# Editing a nanobody against a Caudoviricetes tail assembly chaperone

The target is a tail assembly chaperone from Caudoviricetes sp., possibly just one domain of it: MQKIKINATSIGREKPVVLPVTVANVKKTLEFQAKQYNDGKKLEKYFQDGQADTSDVDFLLDNNLVMANQLDNIVKYITDVLELTDEEVEKLNNASTNDVYTLSSEISSKFINPSGEEVEEGGTPSKPQQSINEH

The starting nanobody, numbered sequentially along its chain, is: QVQLQESGGGLVQAGGSLRLSCAASGNTIGILRMGWYRQAPGKEREFVAGILNLKTKYADSVKGRFTISRDNAKNTVYLQMNSLKPEDTAVYYCAAYDFFDVEIYWGQGTQVTVSS

A model of the two together, with the target as the first chain:
Amino acid sequence: MQKIKINATSIGREKPVVLPVTVANVKKTLEFQAKQYNDGKKLEKYFQDGQADTSDVDFLLDNNLVMANQLDNIVKYITDVLELTDEEVEKLNNASTNDVYTLSSEISSKFINPSGEEVEEGGTPSKPQQSINEH
Amino acid sequence: QVQLQESGGGLVQAGGSLRLSCAASGNTIGILRMGWYRQAPGKEREFVAGILNLKTKYADSVKGRFTISRDNAKNTVYLQMNSLKPEDTAVYYCAAYDFFDVEIYWGQGTQVTVSS
Repeated sequence: MQKIKINATSIGREKPVVLPVTVANVKKTLEFQAKQYNDGKKLEKYFQDGQADTSDVDFLLDNNLVMANQLDNIVKYITDVLELTDEEVEKLNNASTNDVYTLSSEISSKFINPSGEEVEEGGTPSKPQQSINEH
Repeated sequence: QVQLQESGGGLVQAGGSLRLSCAASGNTIGILRMGWYRQAPGKEREFVAGILNLKTKYADSVKGRFTISRDNAKNTVYLQMNSLKPEDTAVYYCAAYDFFDVEIYWGQGTQVTVSS
């Protein structure tokens, strides 16, 4: 069973957490990524003319809502995948938003690319991402 | 704080191609949207292409010729410019929107010159 290692010191796990790359964990990760993308897409309307007005109150309120929804999804995702205790969930909710986003990004990216190169590069692990036009 | 560094500009003949890159560094976790703008001499800076998540948008003048893409693992956005025309001559700027700061960060720009 292929496995990944996660540094979760922000929630009190002193040693790296070892997680199996299972269908269940990959599926949870794909669903999590879809929710995060869909929330972020709610800001697209403010970039129709190329650049958002960062002083626009409607933009600021929608930006705050997107962040709040994404944080909710992150807490649920990390809790489920790492099987957090109630105490660890409390630590997660008291962590900085930057730490919470960083931890979720580490977990989700490693499930999608679990063979990631750290010491030796056997080939290009990723390609520049190209956008896909709508159908 | 986010720093943006463009590369890949240069001189090319009409009908040619260039590929611009923009690498983001610093605290990049909050970058939601990246894009390209350009400014020709004596003109205002104008939108060229943007990518938010996987959704792209292009200025009408470049649709079908330019393609924006993003490599999130490298925090880099690319602009593939094909079928270049003299009117594409400009300084091309990378921009990134960070929703934690509610700030738009800009690169220093890279010159693209398309000769007849």

All structures and binding effects described here are computed, not measured.

## 1. Ile29Val + Asn53Arg + Phe99Tyr

The predicted effect of this mutant is strongly negative. In the starting binder, Ile29 in CDR1 rests against target Tyr101 and Thr102, and Asn53 in CDR2 hydrogen-bonds to the backbone of target Tyr37. Phe99 in CDR3 lies against target Met67, Gln70 and Tyr101. The mutant has no reliable docked structure, so blame cannot be assigned among the edits.

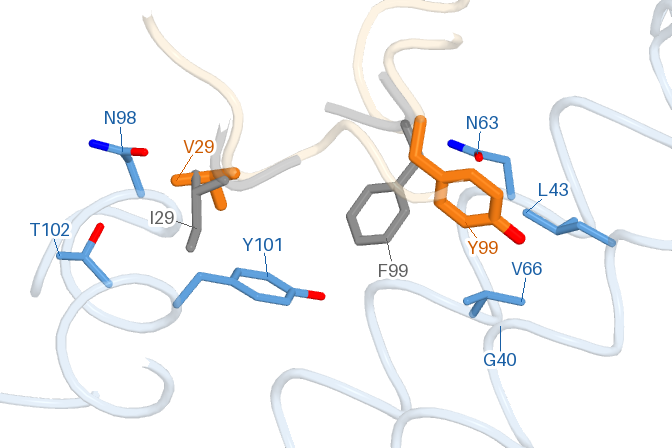
Phe99Tyr and Ile29Val laid onto the earlier pose near target Asn63, Tyr101 and Thr102, with old side chains gray, new ones orange and target residues blue. Dashes in these pictures mark polar contacts in a single prediction; some don't hold up in repeat predictions, and the text doesn't count them.

## 2. Leu52Ala + Ile104Leu

Predicted affinity decreases sharply. Binder Leu52 in CDR2 touches target Glu44 and Phe47, while Ile104 in CDR3 meets target Gln51 and Thr54. Alanine removes most of a hydrophobic side chain, and leucine moves a branch point. Either could spoil the fit, but the new contacts are too uncertain to read.

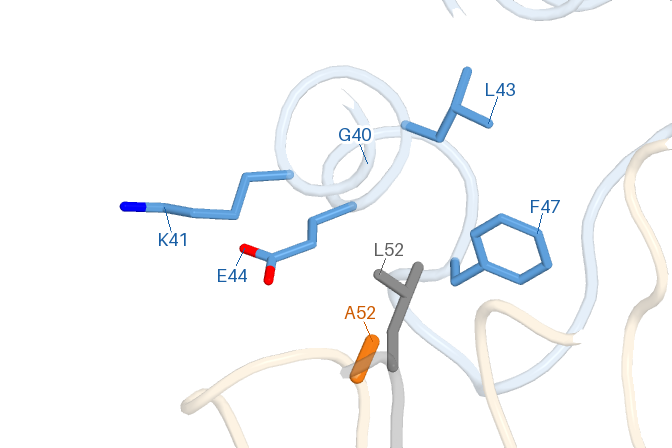
Leu52Ala beside target Leu43, Glu44 and Phe47.

## 3. Lys57Asn

Predicted affinity is essentially unchanged, so the starting design remains the running best. Binder Lys57 in CDR2 touches target Gln48 and hydrogen-bonds to its backbone. Asparagine bonds to the backbone of both target Phe47 and Gln48, which suggests that this loop needs neither lysine's length nor its charge.

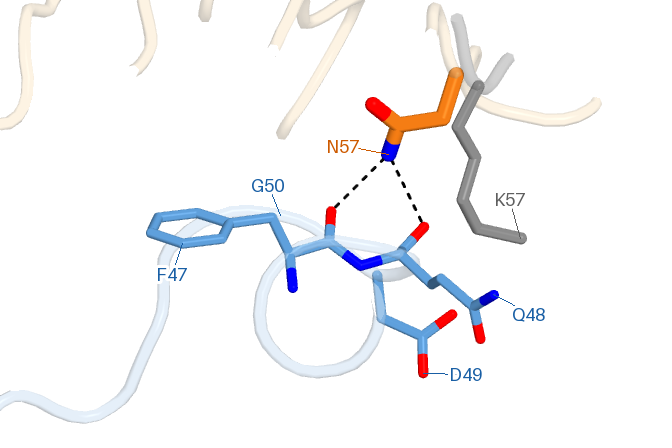
Lys57Asn next to target Phe47 and Gln48.

## 4. Tyr97Val

This edit is expected to hurt badly. Binder Tyr97 in CDR3 contacts target Phe47 and Phe59 and forms a hydrogen bond with target Asn63. With valine, no dependable binding geometry emerges. It is hydrophobic, but probably too short to fill the space by those aromatic rings.

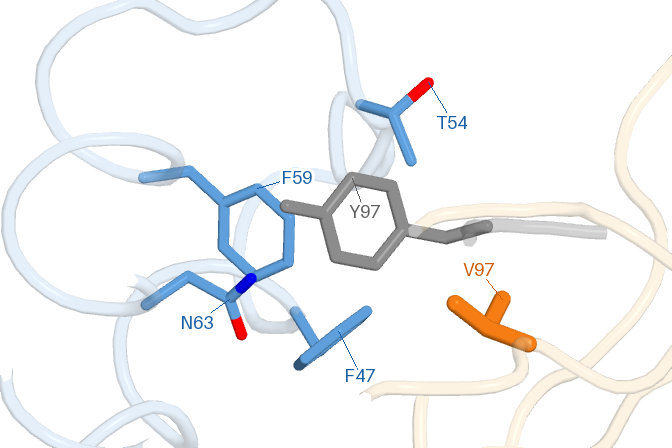
Tyr97Val among target Phe47, Phe59 and Asn63.

## 5. Arg33Ser + Asn53Phe

Together these edits have a large negative predicted effect. In CDR1, Ser33 retains arginine's contact with target Phe47 and its hydrogen bond to the target Gly50 backbone. Binder Phe53 spreads over target Tyr37, Gly40, Lys41 and Glu44, but gives up asparagine's backbone bond. The binder moves, and its Ile29 leaves target Thr102. The wider footprint at position 53 apparently cannot offset what the pair costs.

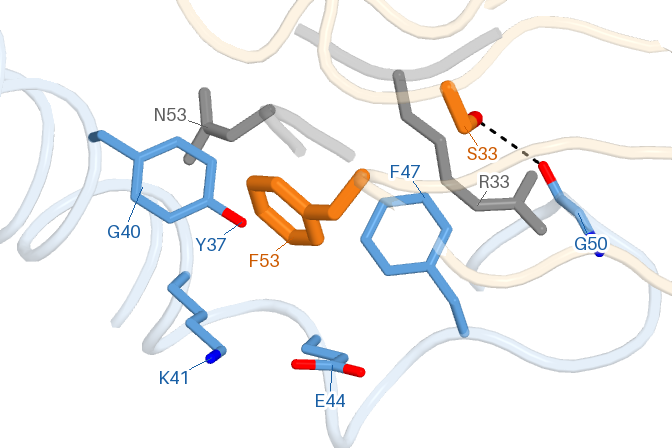
Asn53Phe and Arg33Ser with target Tyr37, Lys41, Glu44, Phe47 and Gly50.

## 6. Lys55His

The predicted effect is neutral, and the edit is not kept. Binder Lys55 in CDR2 lies against target Glu44, whereas histidine meets Lys41, a turn away on the same helix, as the binder repositions. A positive charge beside that glutamate seems dispensable.

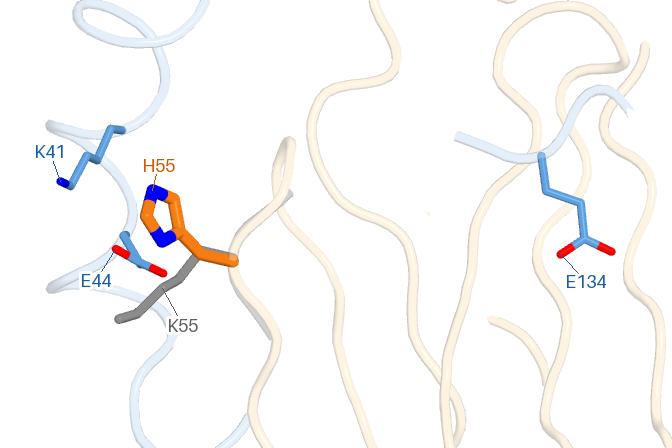
Lys55His near target Lys41 and Glu44.

## 7. Tyr97Asn

Predicted affinity decreases steeply, and the placement of the binder becomes uncertain. Asparagine can form hydrogen bonds, but is much shorter than tyrosine and offers little nonpolar surface to target Phe47 and Phe59. Taken with valine, this suggests that a small side chain is insufficient here, polar or not.

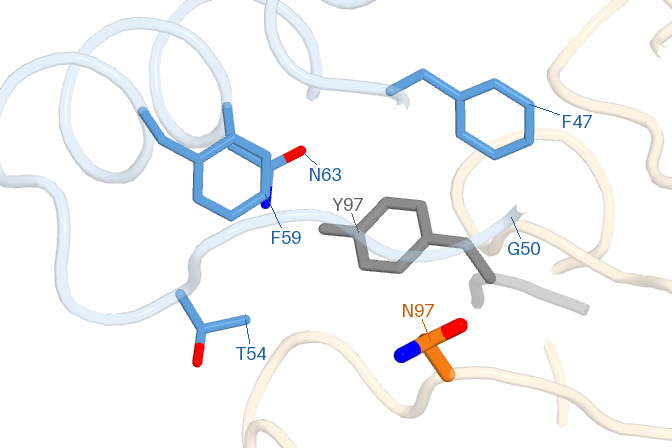
Tyr97Asn with target Phe47, Phe59 and Asn63.

## 8. Leu54Glu + Phe99Pro + Asp101Glu

This combination is expected to hurt a great deal. Beforehand, binder Leu54 in CDR2 only grazes target Ile132, and binder Asp101 in CDR3 has no consistent partner. The backbone of binder Phe99, however, hydrogen-bonds to target Asn63. Proline lacks an amide hydrogen and constrains the loop, making it a plausible culprit, though it is not tested alone and the mutant yields no trustworthy complex.

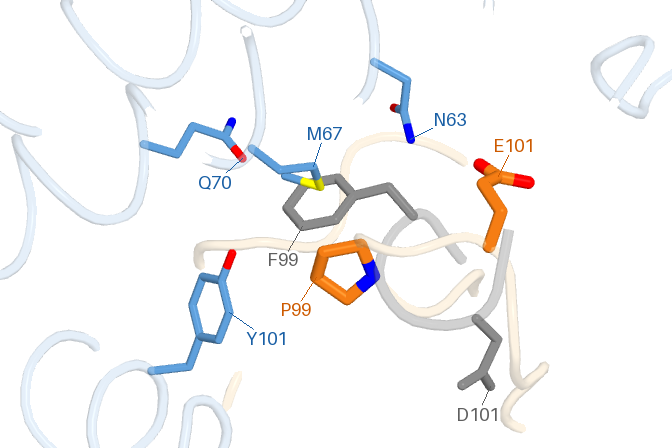
Phe99Pro and Asp101Glu near target Asn63, Met67, Gln70 and Tyr101.

## 9. Leu52Arg

The predicted effect is heavily negative. Arginine might seem a good partner for target Glu44, but the original leucine also touches target Phe47, and the mutant cannot be placed with confidence. The likely reading is that this spot suits a compact hydrophobic group better than a long, charged one.

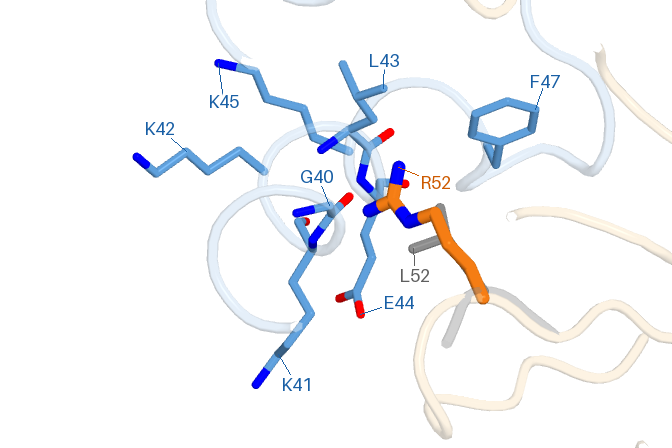
Leu52Arg laid onto the earlier pose beside target Leu43, Glu44 and Phe47.

## 10. Arg33Trp + Asn53Gln + Ile104Thr

Predicted affinity increases, and this mutant becomes the running best. Binder Trp33 loses arginine's hydrogen bond but covers target Phe47, Gly50 and Gln51. Binder Gln53 preserves the bond to the target Tyr37 backbone and also reaches Gly40. Binder Thr104 trades isoleucine's contact with target Thr54 for a hydrogen bond to Gln51.

The nanobody settles a little differently, with its framework Phe47 gaining contact with target Asp49. A broad ring over a glycine-containing loop and a hydroxyl beside a glutamine both make chemical sense, but no single edit can claim the gain.

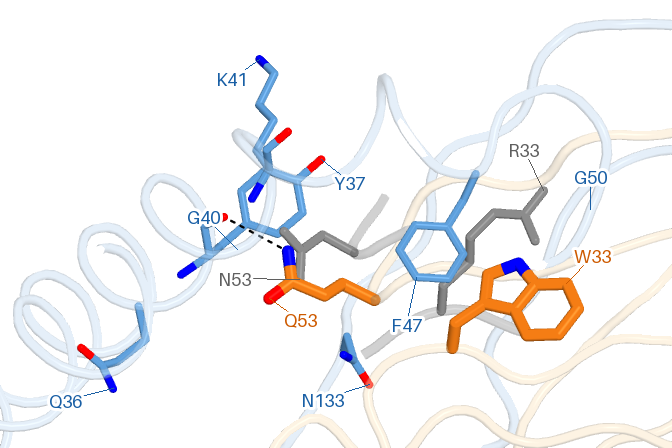
Asn53Gln and Arg33Trp against target Tyr37, Gly40, Phe47 and Gly50.

## 11. Tyr58Phe

Predicted affinity holds steady, as does the running best. Binder Tyr58 in CDR2 merely brushes target Gly123, and phenylalanine finds no lasting partner. Although the binder adjusts its position, the hydroxyl appears to contribute little.

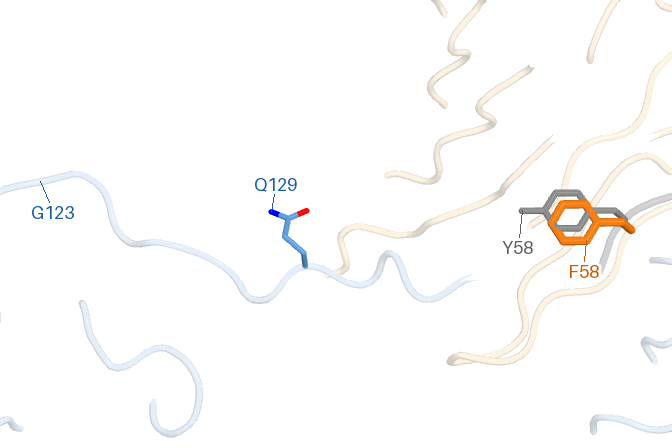
Tyr58Phe with target Gly123 and Gln129.

## 12. Ile29Phe + Gln53Ala

This pair is expected to hurt. Binder Phe29 keeps isoleucine's contacts with target Tyr101 and Thr102 and adds Ser105. Binder Ala53 still touches target Tyr37, but loses the backbone hydrogen bond and the Gly40 contact. Losing that bond may be the cost, as with Phe53, although the larger ring at 29 could also contribute as the binder reorients.

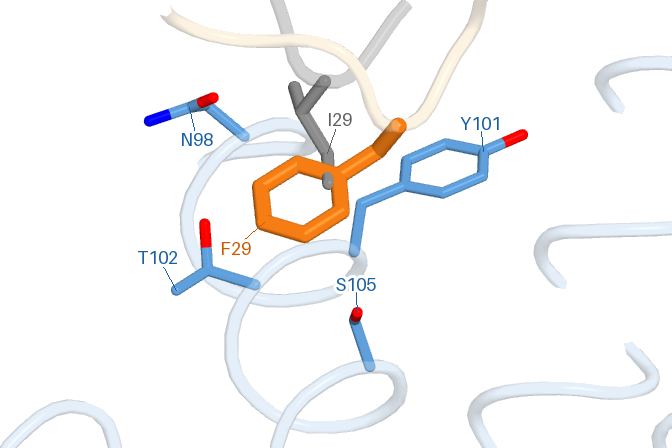
Ile29Phe beside target Tyr101, Thr102 and Ser105.

## 13. Lys57Thr + Phe99Met

The predicted effect is positive, and both edits enter the running best. Binder Thr57 touches target Gln48 without lysine's hydrogen bond. Binder Met99 keeps the backbone bond to target Asn63 and the Met67 contact, while letting go of target Tyr101. Elsewhere, binder Leu52 gains target Leu43. Flexible methionine may fit the helix surface more easily than a rigid ring, but the contacts do not clearly explain the gain or separate the edits.

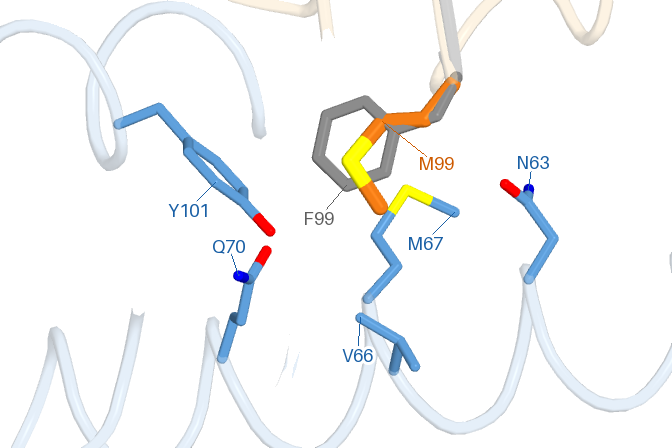
Phe99Met near target Asn63, Val66, Met67 and Tyr101.

## 14. Leu52Pro + Thr104Arg

Here predicted affinity decreases drastically, with no credible bound arrangement. Binder Leu52 sits against target Leu43, Glu44 and Phe47, and proline would shrink that contact and might distort CDR2. Arginine at binder position 104 also removes the hydroxyl-bearing side chain that bonds to target Gln51. Either change could be enough.

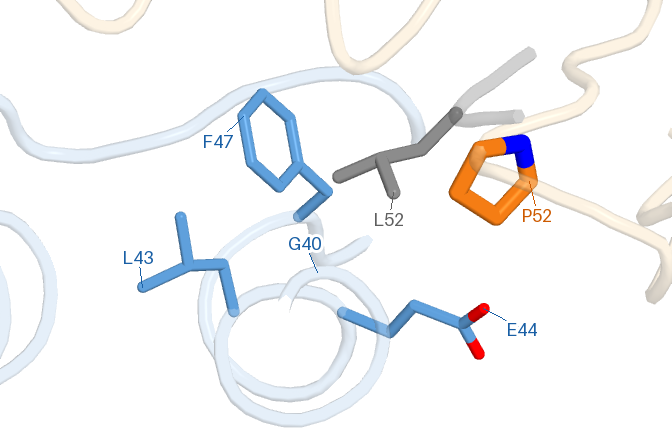
Leu52Pro facing target Leu43, Glu44 and Phe47.

## 15. Leu54Arg + Tyr97Leu

The predicted effect is roughly nil, and neither edit is carried forward. Binder Arg54 keeps leucine's contact with target Tyr37 but loses Glu121. Binder Leu97 holds on to target Phe47 while giving up Phe59 and the Asn63 hydrogen bond.

As the binder moves, its Met99 picks up target Phe47, Phe59 and Asn63, possibly compensating. Tyrosine is therefore replaceable in this setting. Leucine may supply hydrophobic reach that valine and asparagine lack, though those were tried without methionine nearby.

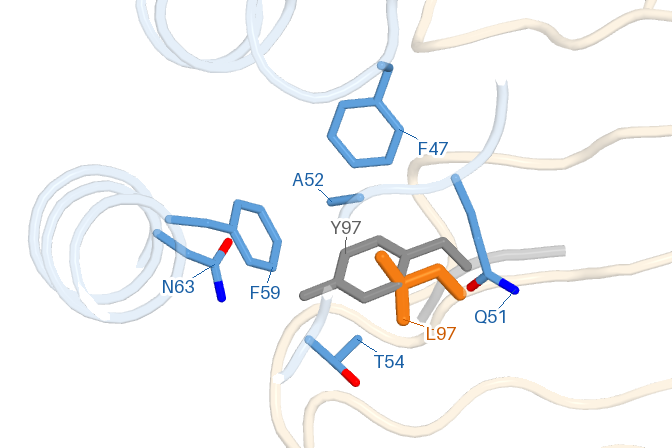
Tyr97Leu among target Phe47, Phe59 and Asn63.

## 16. Phe100Leu

This edit is expected to help, and it joins the running best. In CDR3, leucine touches target Met67 and Tyr101 just as phenylalanine does, while binder Val102 loses target Thr54. Those contacts do not account for the improvement. A smaller hydrophobic side chain may simply sit more comfortably between the two target helices.

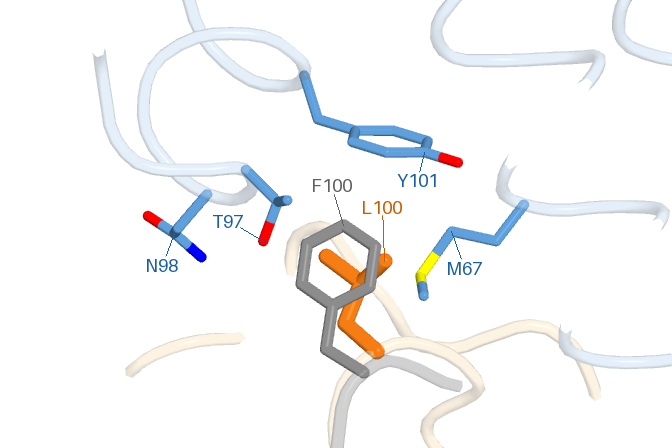
Phe100Leu next to target Met67 and Tyr101.

## 17. Thr104Arg

On its own, this edit has a large negative predicted effect. Binder Thr104 nestles against target Gln51 and hydrogen-bonds to it, whereas arginine only skims Gly50 and Gln51. More distant contacts vanish too, including the bond from binder Asn27 to target Asn98. Since the starting isoleucine manages without a hydrogen bond, arginine's length or charge is probably part of the problem.

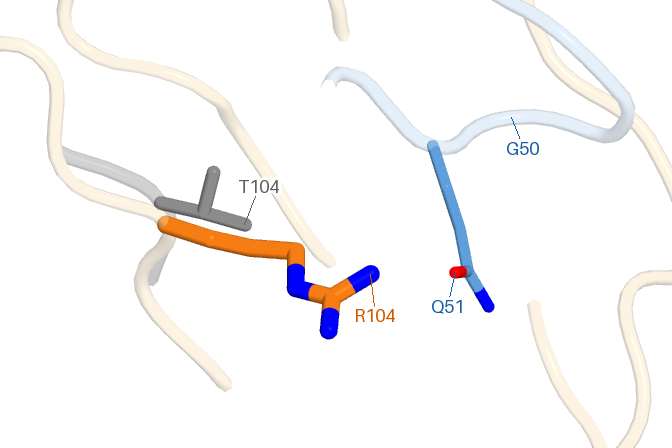
Thr104Arg by target Gly50 and Gln51.

## 18. Trp33Leu + Met99His

Predicted affinity decreases greatly. Binder Leu33 retains target Phe47 and Gly50 but no longer reaches Gln51. Binder His99 keeps the backbone bond to target Asn63 and adds one to Gln70, yet loses methionine's contacts with Val66 and Met67. The binder shifts, and its Tyr97 stops bonding to target Asn63. The new polar contacts seem a poor exchange for hydrophobic coverage, though the edits are not separated.

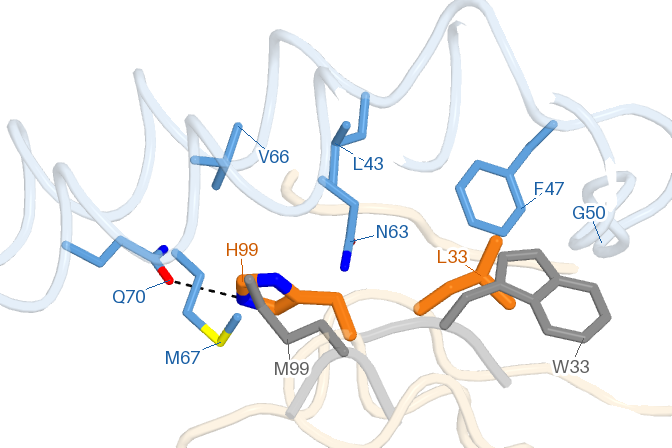
Met99His and Trp33Leu with target Phe47, Gly50, Asn63, Met67 and Gln70.

## The resulting design

The best design overall is mutant 16, carrying Arg33Trp + Asn53Gln + Lys57Thr + Phe99Met + Phe100Leu + Ile104Thr. Its interface is modelled with confidence, and its predicted affinity is far above that of the start.

Its sequence is: QVQLQESGGGLVQAGGSLRLSCAASGNTIGILWMGWYRQAPGKEREFVAGILQLKTTYADSVKGRFTISRDNAKNTVYLQMNSLKPEDTAVYYCAAYDMLDVETYWGQGTQVTVSS

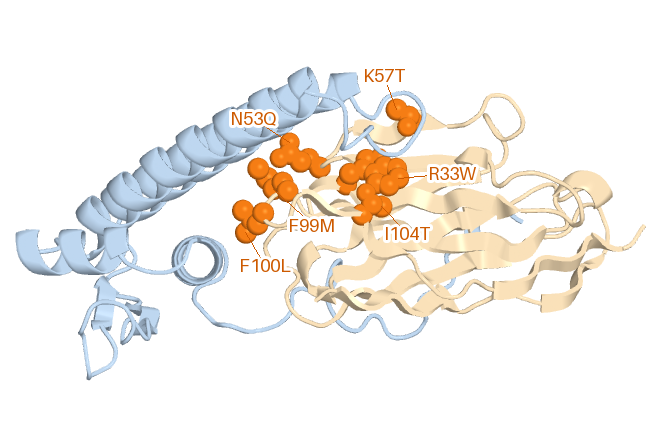
The whole final complex, with the target pale blue, the binder pale orange and side chains that differ from the start as orange spheres.

## What this target wants from a binder

The predictions favor hydrophobic coverage around target Phe47, supplied by binder Trp33, Leu52 and Tyr97. Position 97 appears to need a sizeable nonpolar group, with leucine tolerated in one combination. Against target Val66, Met67 and Tyr101, they favor nonaromatic hydrophobes at binder positions 99 and 100, with the backbone of 99 bonded to target Asn63 and binder Ile29 beside target Tyr101.

The favored polar contacts are an amide side chain at binder 53 for the target Tyr37 backbone, and a compact threonine at binder 104 for target Gln51. Binder positions 55, 57 and 58 look more forgiving.

The clearest things to avoid, by these predictions, are arginine at binder 52 or 104 and short side chains at 97. Proline at 52 or 99, smaller replacements for Trp33 and loss of the amide at 53 also look risky, though they appear only alongside other edits.